# Substitutions in a nanobody against ribosomal protein uL29

The nanobody covered a largely helical face of uL29, a protein of the bacterial large ribosomal subunit. Glutamates lay at one end of this surface, a histidine and exposed phenylalanines ran along it, and arginines and lysines lined its edge, next to the target's C-terminal tail.

Target sequence: MYANEIREMTVEEIEQKLEEAHQELFNLRFQTSIGQLKDYSRVKVVRQDVARLKTVAREKGQKL

Starting nanobody: QVQLQESGGGLVQPGGSLRLSCAASGFTGSVIYLYWVRQAPEKGLEWVSTIDISTGRGYYKDSVKGRFTVSRDNAKNTLYLQMNSLKPEDAAQYYCATEVRERGRDVMYRGQGTQVTVSS

Backbone model:
């Protein structure tokens, strides 16, 4: 997910995406801790999405 | 060595409230996220909430949104989960977990859990 795509979202949409991302990140991290994770690259992608979502939210005046 | 200790579980009536605590110690790096997760006997581990330490914002599973609030006591280095309007489906072993950045790595730590029982 690229920053220009996120800039077209409302703050409410960004918050919803962050909630989805945190749920997925936990699920992936738990799978890693029990040795069952099959897509290690997905963790990196989700972390990057969280960072970009937070950055754009801050640009819109919200500290998410 | 990082240690997490949950407390505050117990037996409550439906509609009641509990506040869970997670005391964290032993960090050598920055805490990034703290999680509350739960496990009921016939279910897998379920994400409940995340607090982003850098912003102080909480994020929640849909079924607990509006009922649960995560917060942090900076003076005690303690994470709280305020659970209001408890339902029988909320009964579970509740765990806190943390993601810590240590020496360029992200490491996950978990506690032993605290039991929440909702009698109906």
């Amino acid at each position: 997910m690229y920053a220009n795509e996120i800039r077209e979202m409302t703050v409410e949409e960004i918050e919803q995406k962050l909630e989805e991302a945190h749920q997925e990140l936990f699920n992936l991290r738990f799978q890693t801790s029990i040795g069952q994770l099959k897509d290690y690259s997905r963790v990196k992608v989700v972390r990057q999405d969280v960072a970009r979502l937070k950055t754009v939210a801050r640009e819109k005046g919200q500290k998410l | 060595q990082v240690q997490l200790q949950e407390s505050g579980g117990g037996l409550v009536q439906p509609g009641g409230s509990l506040r869970l605590s997670c005391a964290a110690s032993g960090f050598t790096g920055s805490v990034i996220y703290l999680y509350w997760v739960r496990q009921a006997p016939e279910k897998g581990l379920e994400w409940v909430s995340t607090i982003d330490i850098s912003t102080g914002r909480g994020y929640y599973k849909d079924s607990v949104k509006g009922r649960f609030t995560v917060s942090r006591d900076n003076a005690k280095n303690t994470l709280y989960l305020q659970m209001n309007s408890l339902k029988p489906e909320d009964a579970a072993q509740y765990y806190c977990a943390t993601e810590v950045r240590e020496r360029g790595r992200d490491v996950m730590y978990r506690g032993q859990g605290t039991q929440v029982t909702v009698s109906s």

In the starting complex, binder framework residues V37, L45 and W47 gathered around target F26. CDR2 reached from target E15 and H22 to K54 and the tail, while CDR3 faced target R29 and R47. Numbering is sequential along each chain and follows no antibody scheme.

Binding was never measured, and every structure and effect described here came from a computational prediction. Each mutant was compared with the parent sequence, meaning the best design up to that point.

## D52R

Binder D52, in CDR2, formed a salt bridge with target K54. With arginine there, predicted binding was much weaker. The mutant could not be placed reliably on the target, plausibly because an attraction to the lysine had become a repulsion.

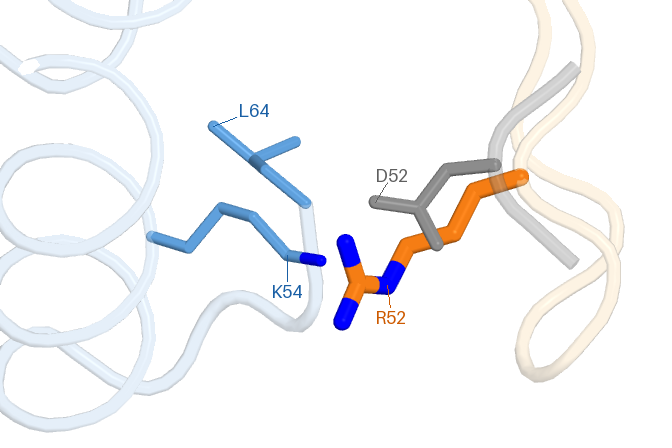
D52R laid onto the parent's pose near target K54 and L64, with the old side chain gray, the new one orange and target residues blue. Each close-up shows one of several predicted models, with close polar atoms joined by dashes; the discussion ignores those that don't recur across predictions.

## Y59R

Y59, also in the binder's CDR2, lay against target L18, E19 and H22 and hydrogen-bonded to the backbone of target L64. Arginine made predicted binding far weaker, and no dependable complex emerged. The nearby glutamates apparently could not compensate for losing the aromatic ring.

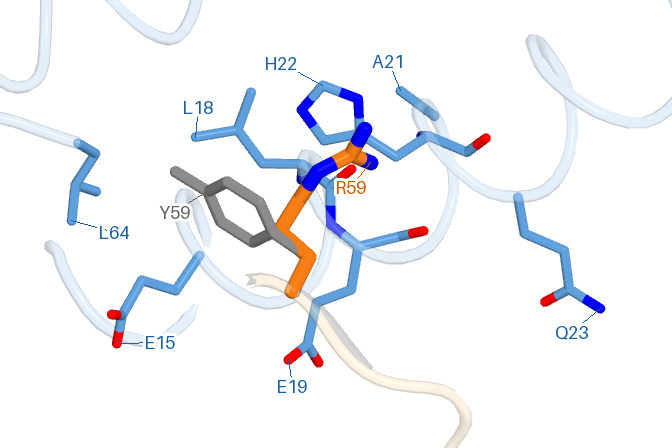
Y59R laid onto the parent's pose, with target residues including L18, E19, H22 and L64.

## Y59W

Tryptophan replaced the same tyrosine, between the target's helix and tail. Predicted binding was again much weaker. The binder's position became uncertain, which suggested that being aromatic was not enough: the larger ring may not have fitted, and it lacked the hydroxyl.

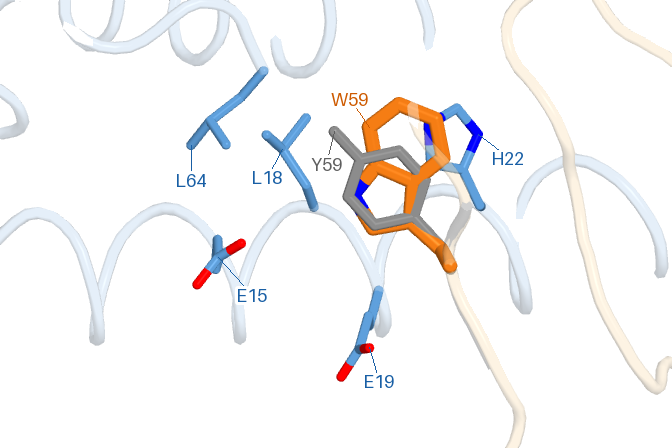
Y59W laid onto the parent's pose beside target E15, L18, E19, H22 and L64.

## R57H

Binder R57, in CDR2, paired with target E15 and rested on target L64. Histidine gave stronger predicted binding, and R57H entered the parent sequence. The ring stayed against L64 and exchanged the salt bridge for a hydrogen bond to E15. A compact side chain may have reached these partners with less flexibility to give up.

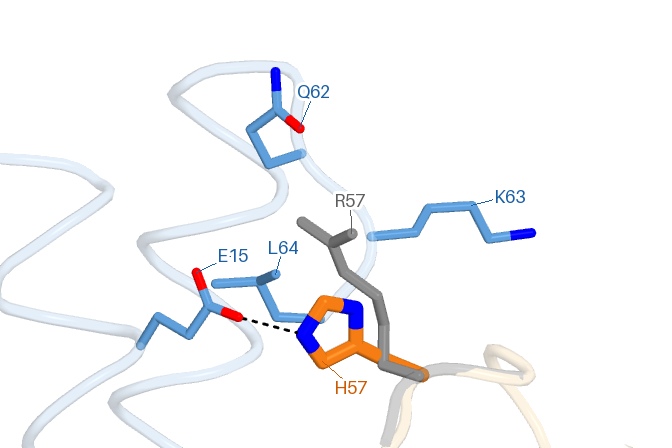
R57H with target E15, Q62, K63 and L64.

## T55G

T55, in the binder's CDR2 loop, leaned on K63 and L64 of the target's tail. Predicted binding weakened with glycine. The new residue only grazed K63, and although binder Y33 picked up target L25, that seemingly did not repay the lost packing or a looser loop.

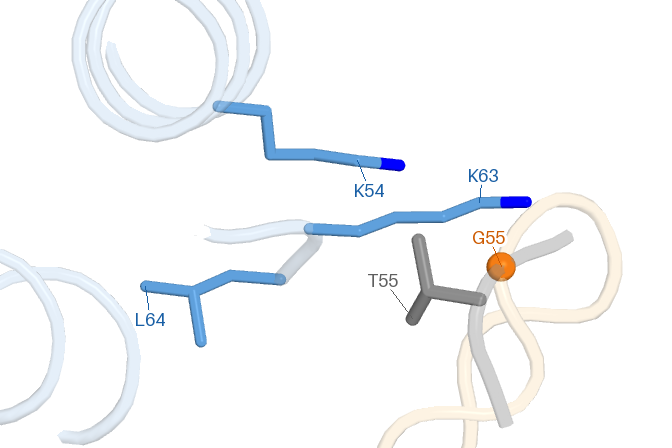
T55G with target K54, K63 and L64.

## S54W

The neighboring binder residue, S54, hydrogen-bonded to target K54. Tryptophan left predicted binding about the same and was not kept. It found no lasting partner on the target, while binder Y33 again gained target L25. The serine's hydrogen bond therefore looked dispensable.

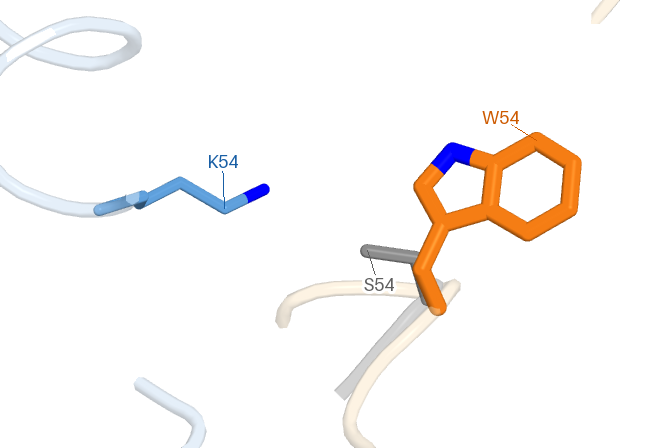
Binder S54W with target K54.

## Y59H

Histidine put a smaller ring where binder Y59 met target L18, E19, H22 and the L64 backbone. The mutant's predicted binding was weaker. It kept all those contacts, including the hydrogen bond, so they did not explain the loss. Since arginine and tryptophan had fared worse still, tyrosine's size and shape probably suited the site best.

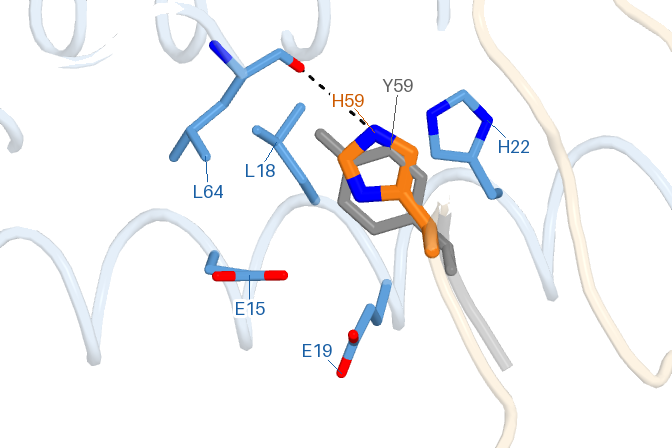
Y59H with target E15, L18, E19, H22 and L64.

## D52Y

This substitution exchanged binder D52, the salt-bridge partner of target K54, for a bulky neutral ring. Much weaker predicted binding followed, with no trustworthy placement of the binder. Taken with D52R, this suggested a need for a small acidic residue, although neither mutant separated size from charge.

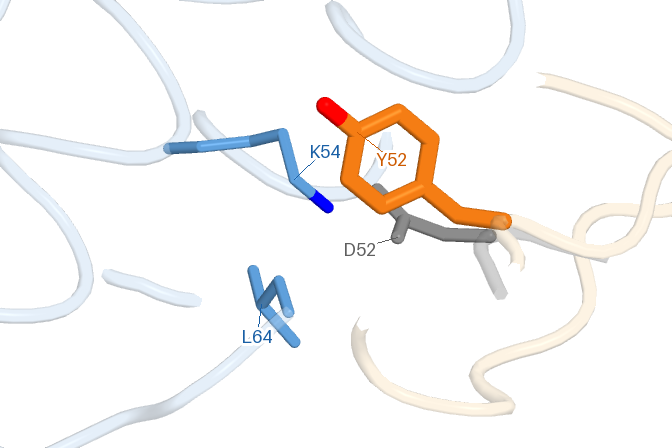
D52Y with target K54 and L64.

## H57D

Binder H57 hydrogen-bonded to target E15 and touched target L64. Aspartate weakened predicted binding greatly. It kept L64 and formed salt bridges with target K54 and K63, while binder W47 gained packing against target E19 and binder Y59 against L64. However, the E15 bond disappeared, binder S54 released K54, and binder T55 left the tail. The new charge pairs may have come at the cost of how CDR2 was seated.

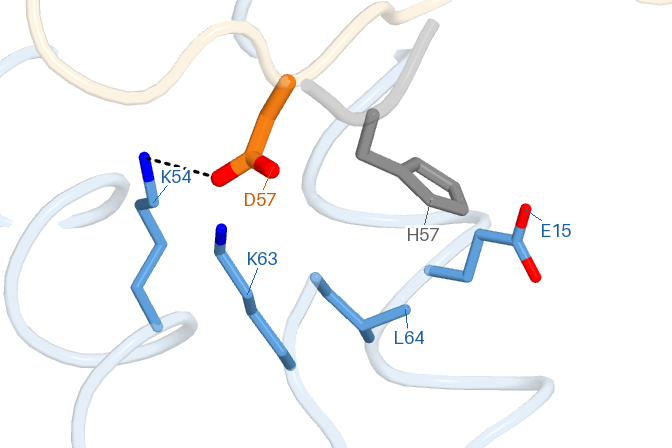
H57D with target E15, K54, K63 and L64.

## H57K

Lysine replaced the same histidine, beside target E15 and L64. Predicted binding came out far weaker. Yet the lysine made a salt bridge with E15 and retained L64, and binder Y35 gained target F26, so the contacts offered no clear cause. Histidine had outperformed side chains of either charge, hinting that its ring mattered more than ion pairing.

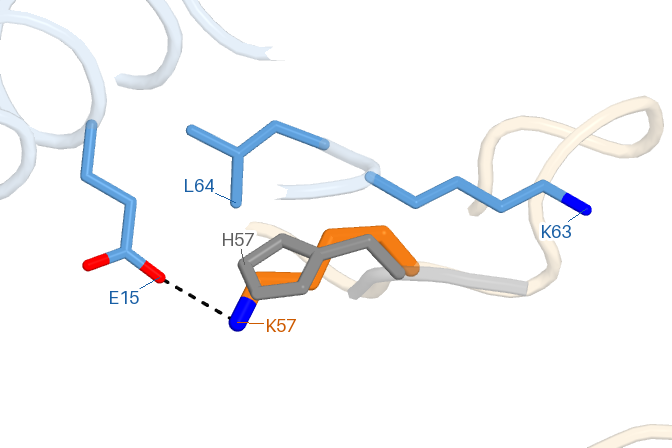
H57K with target E15, K63 and L64.

## T50D

Binder T50, at the start of CDR2, sat against target H22. Predicted binding was essentially unchanged with aspartate, and the parent sequence kept threonine. The aspartate added a hydrogen bond to H22, but the hydrogen bonds from binder S54 to target K54 and from binder Y59 to target L64 were lost, as was the salt bridge from binder E99 to target R47. Gain and losses may have cancelled.

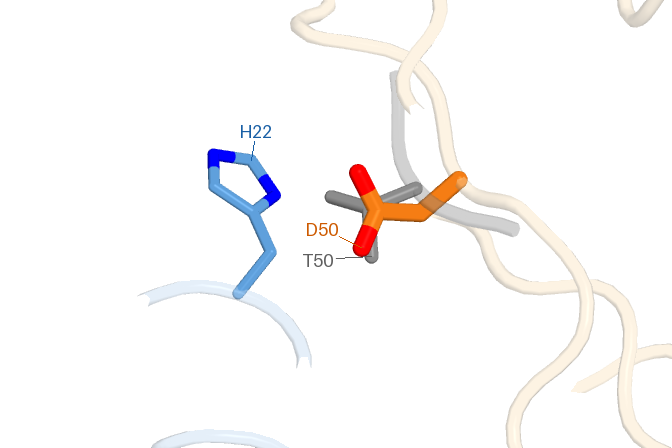
T50D with target H22.

## Y33R

In CDR1, binder Y33 also contacted target H22. Arginine led to much weaker predicted binding and no well-defined complex. Losing the ring while bringing positive charge near target K54 was a likely cause.

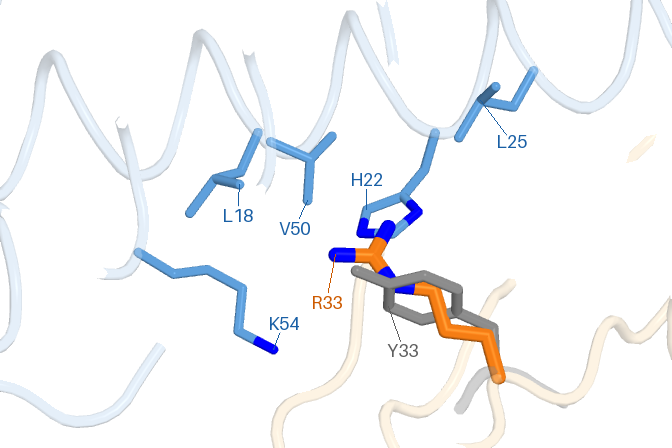
Y33R laid onto the parent's pose among target L18, H22, L25, V50 and K54.

## E99D

Binder E99, in CDR3, lay along target R29 and formed salt bridges with it and target R47. Shortening it to aspartate strengthened predicted binding, so E99D joined R57H in the parent sequence. The same contacts persisted, and binder Y35 and M108 now reached target F26. The shorter acid may have let these neighbors settle closer to the phenylalanine.

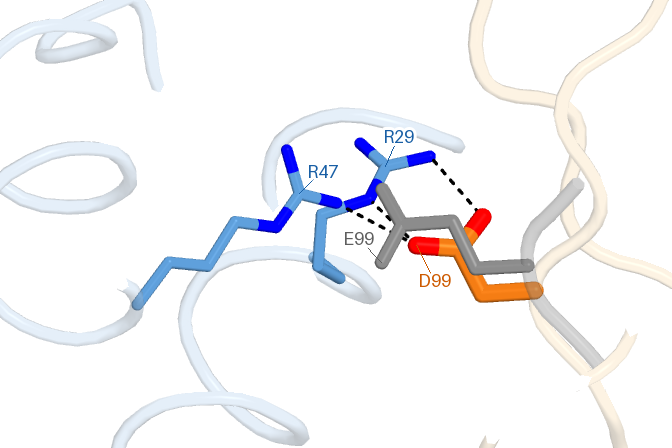
E99D with target R29 and R47.

## D106I

Farther along CDR3, binder D106 made a backbone hydrogen bond to target R29 and a salt bridge with target R47. Predicted binding was weaker with isoleucine. The backbone bond survived and the side chain touched both arginines, but the salt bridge was gone and binder M108 lost target F30. Nonpolar contact seemed a poor replacement for charge on this basic patch.

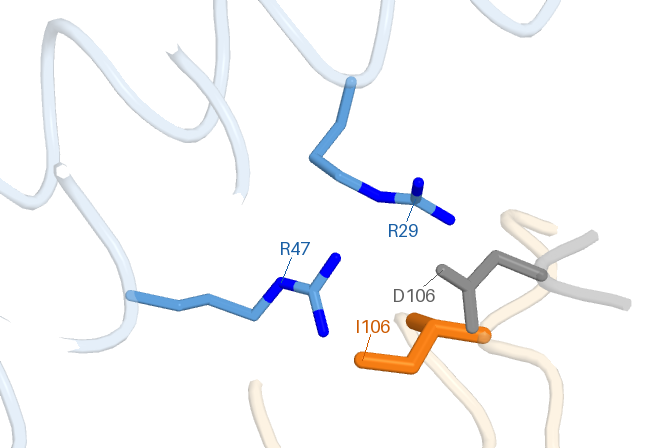
D106I with target R29 and R47.

## D106P

Proline then took the place of binder D106, next to target R29 and R47. This too gave weaker predicted binding. Only packing against R29 remained, probably because proline removed the charge and constrained the backbone that had made the hydrogen bond.

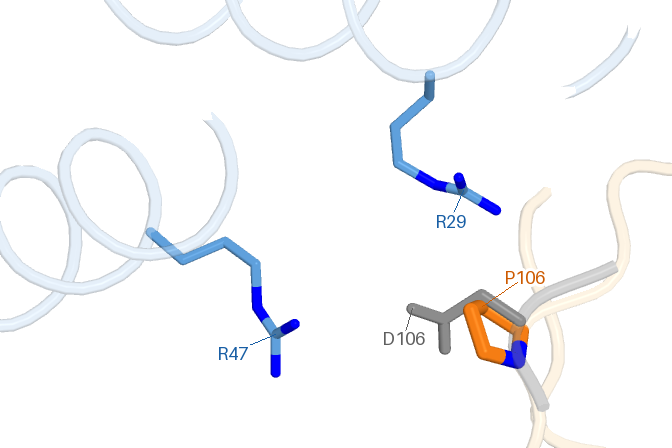
D106P with target R29 and R47.

## L34S

Binder L34, in CDR1, had no persistent contact with the target. With serine, predicted binding became stronger, and L34S was carried forward alongside R57H and E99D. The serine did not engage the target either, but binder framework residue R110 came to rest on target F30. This position usually points into a nanobody's core, so the effect was presumably indirect, though the contacts did not reveal how.

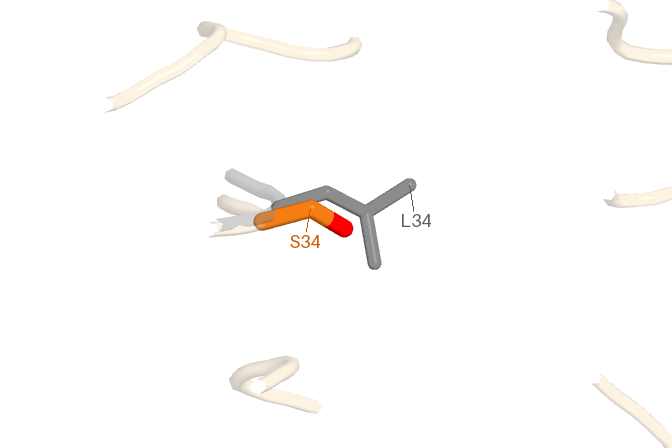
L34S, with no target residue close enough to be drawn.

## M108I

By now, M108 in the binder's CDR3 spanned target F26, R29 and F30. Isoleucine weakened predicted binding. It held only R29, while binder D99 lost its packing against that arginine and binder R110 left F30, although binder D106 gained packing against target R47. The shorter, branched side chain probably lacked methionine's reach across the phenylalanines.

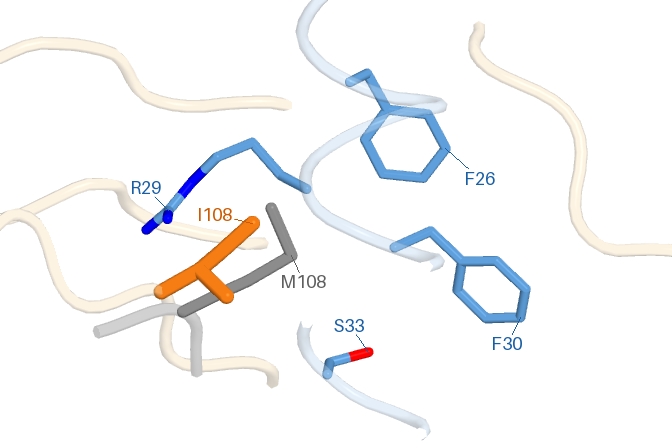
M108I with target F26, R29, F30 and S33.

## Y35D

Binder Y35, in CDR1, rested against target F26. Predicted binding was far weaker with aspartate. A salt bridge to target R29 replaced the aromatic contact, binder D106 lost its backbone bond to R29, and binder Y33 and R110 parted from target L25 and F30, respectively. A charge beside the hydrophobic patch appeared to disturb more than the ion pair could repay.

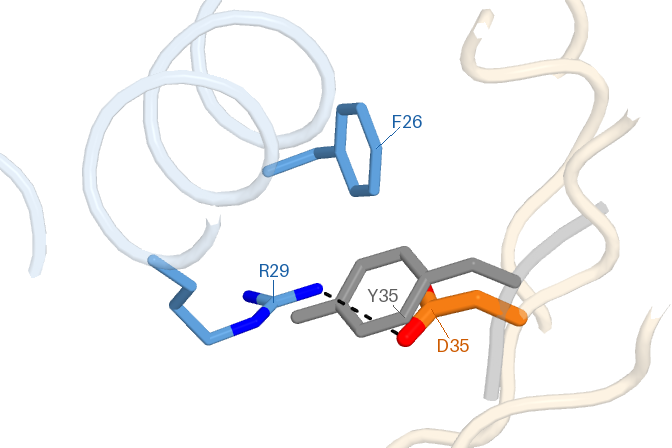
Y35D with target F26 and R29.

## Y33V

In this parent sequence, binder Y33 covered target H22 and L25. Valine produced weaker predicted binding. It made no stable contact, binder M108 and R110 lost target F30, and binder R101 came near the like-charged target R47. As with Y33R, losing the ring probably mattered, though a small neutral replacement cost less.

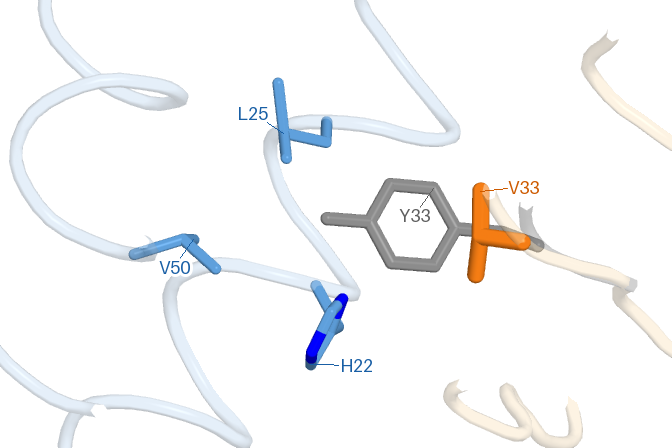
Y33V with target H22, L25 and V50.

## R57H, E99D and L34S together

The best design carried R57H, E99D and L34S. Its predicted binding was much stronger than that of the starting nanobody, and its interface was modelled with confidence.

Final nanobody: QVQLQESGGGLVQPGGSLRLSCAASGFTGSVIYSYWVRQAPEKGLEWVSTIDISTGHGYYKDSVKGRFTVSRDNAKNTLYLQMNSLKPEDAAQYYCATDVRERGRDVMYRGQGTQVTVSS

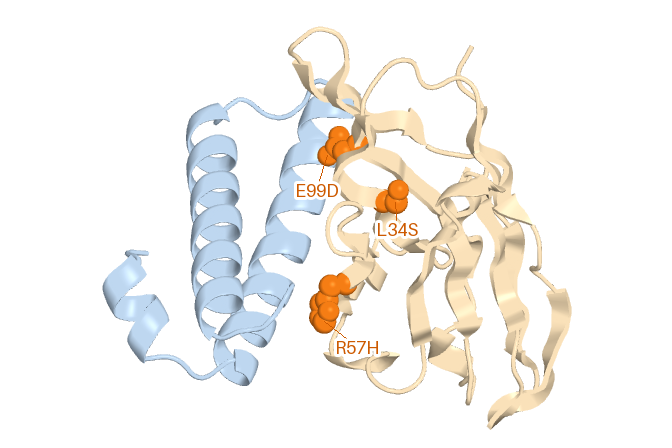
The whole final complex, with the target pale blue, the binder pale orange and the side chains changed by L34S, R57H and E99D as orange spheres.

The predictions favored aromatic and hydrophobic cover over the target's helix, with tyrosine at binder position 59 against target L18, E19 and H22, at 33 against target H22 and L25, and at 35 against target F26. A long, flexible methionine at binder position 108 suited target F26 and F30. Binder V37, L45 and W47 completed that cover but were never varied.

Around it, they favored aspartates at binder positions 52, 99 and 106, facing target K54, R29 and R47, respectively. Histidine at binder position 57 and threonine at 55 suited the target's tail, serine at 34 seemed to help indirectly, and 50 and 54 each tolerated the substitution tried. The predictions disfavored replacing the interface tyrosines, removing those acids, shortening binder T55 or M108, and trading a well-seated ring for a charged side chain, even one that made a new salt bridge.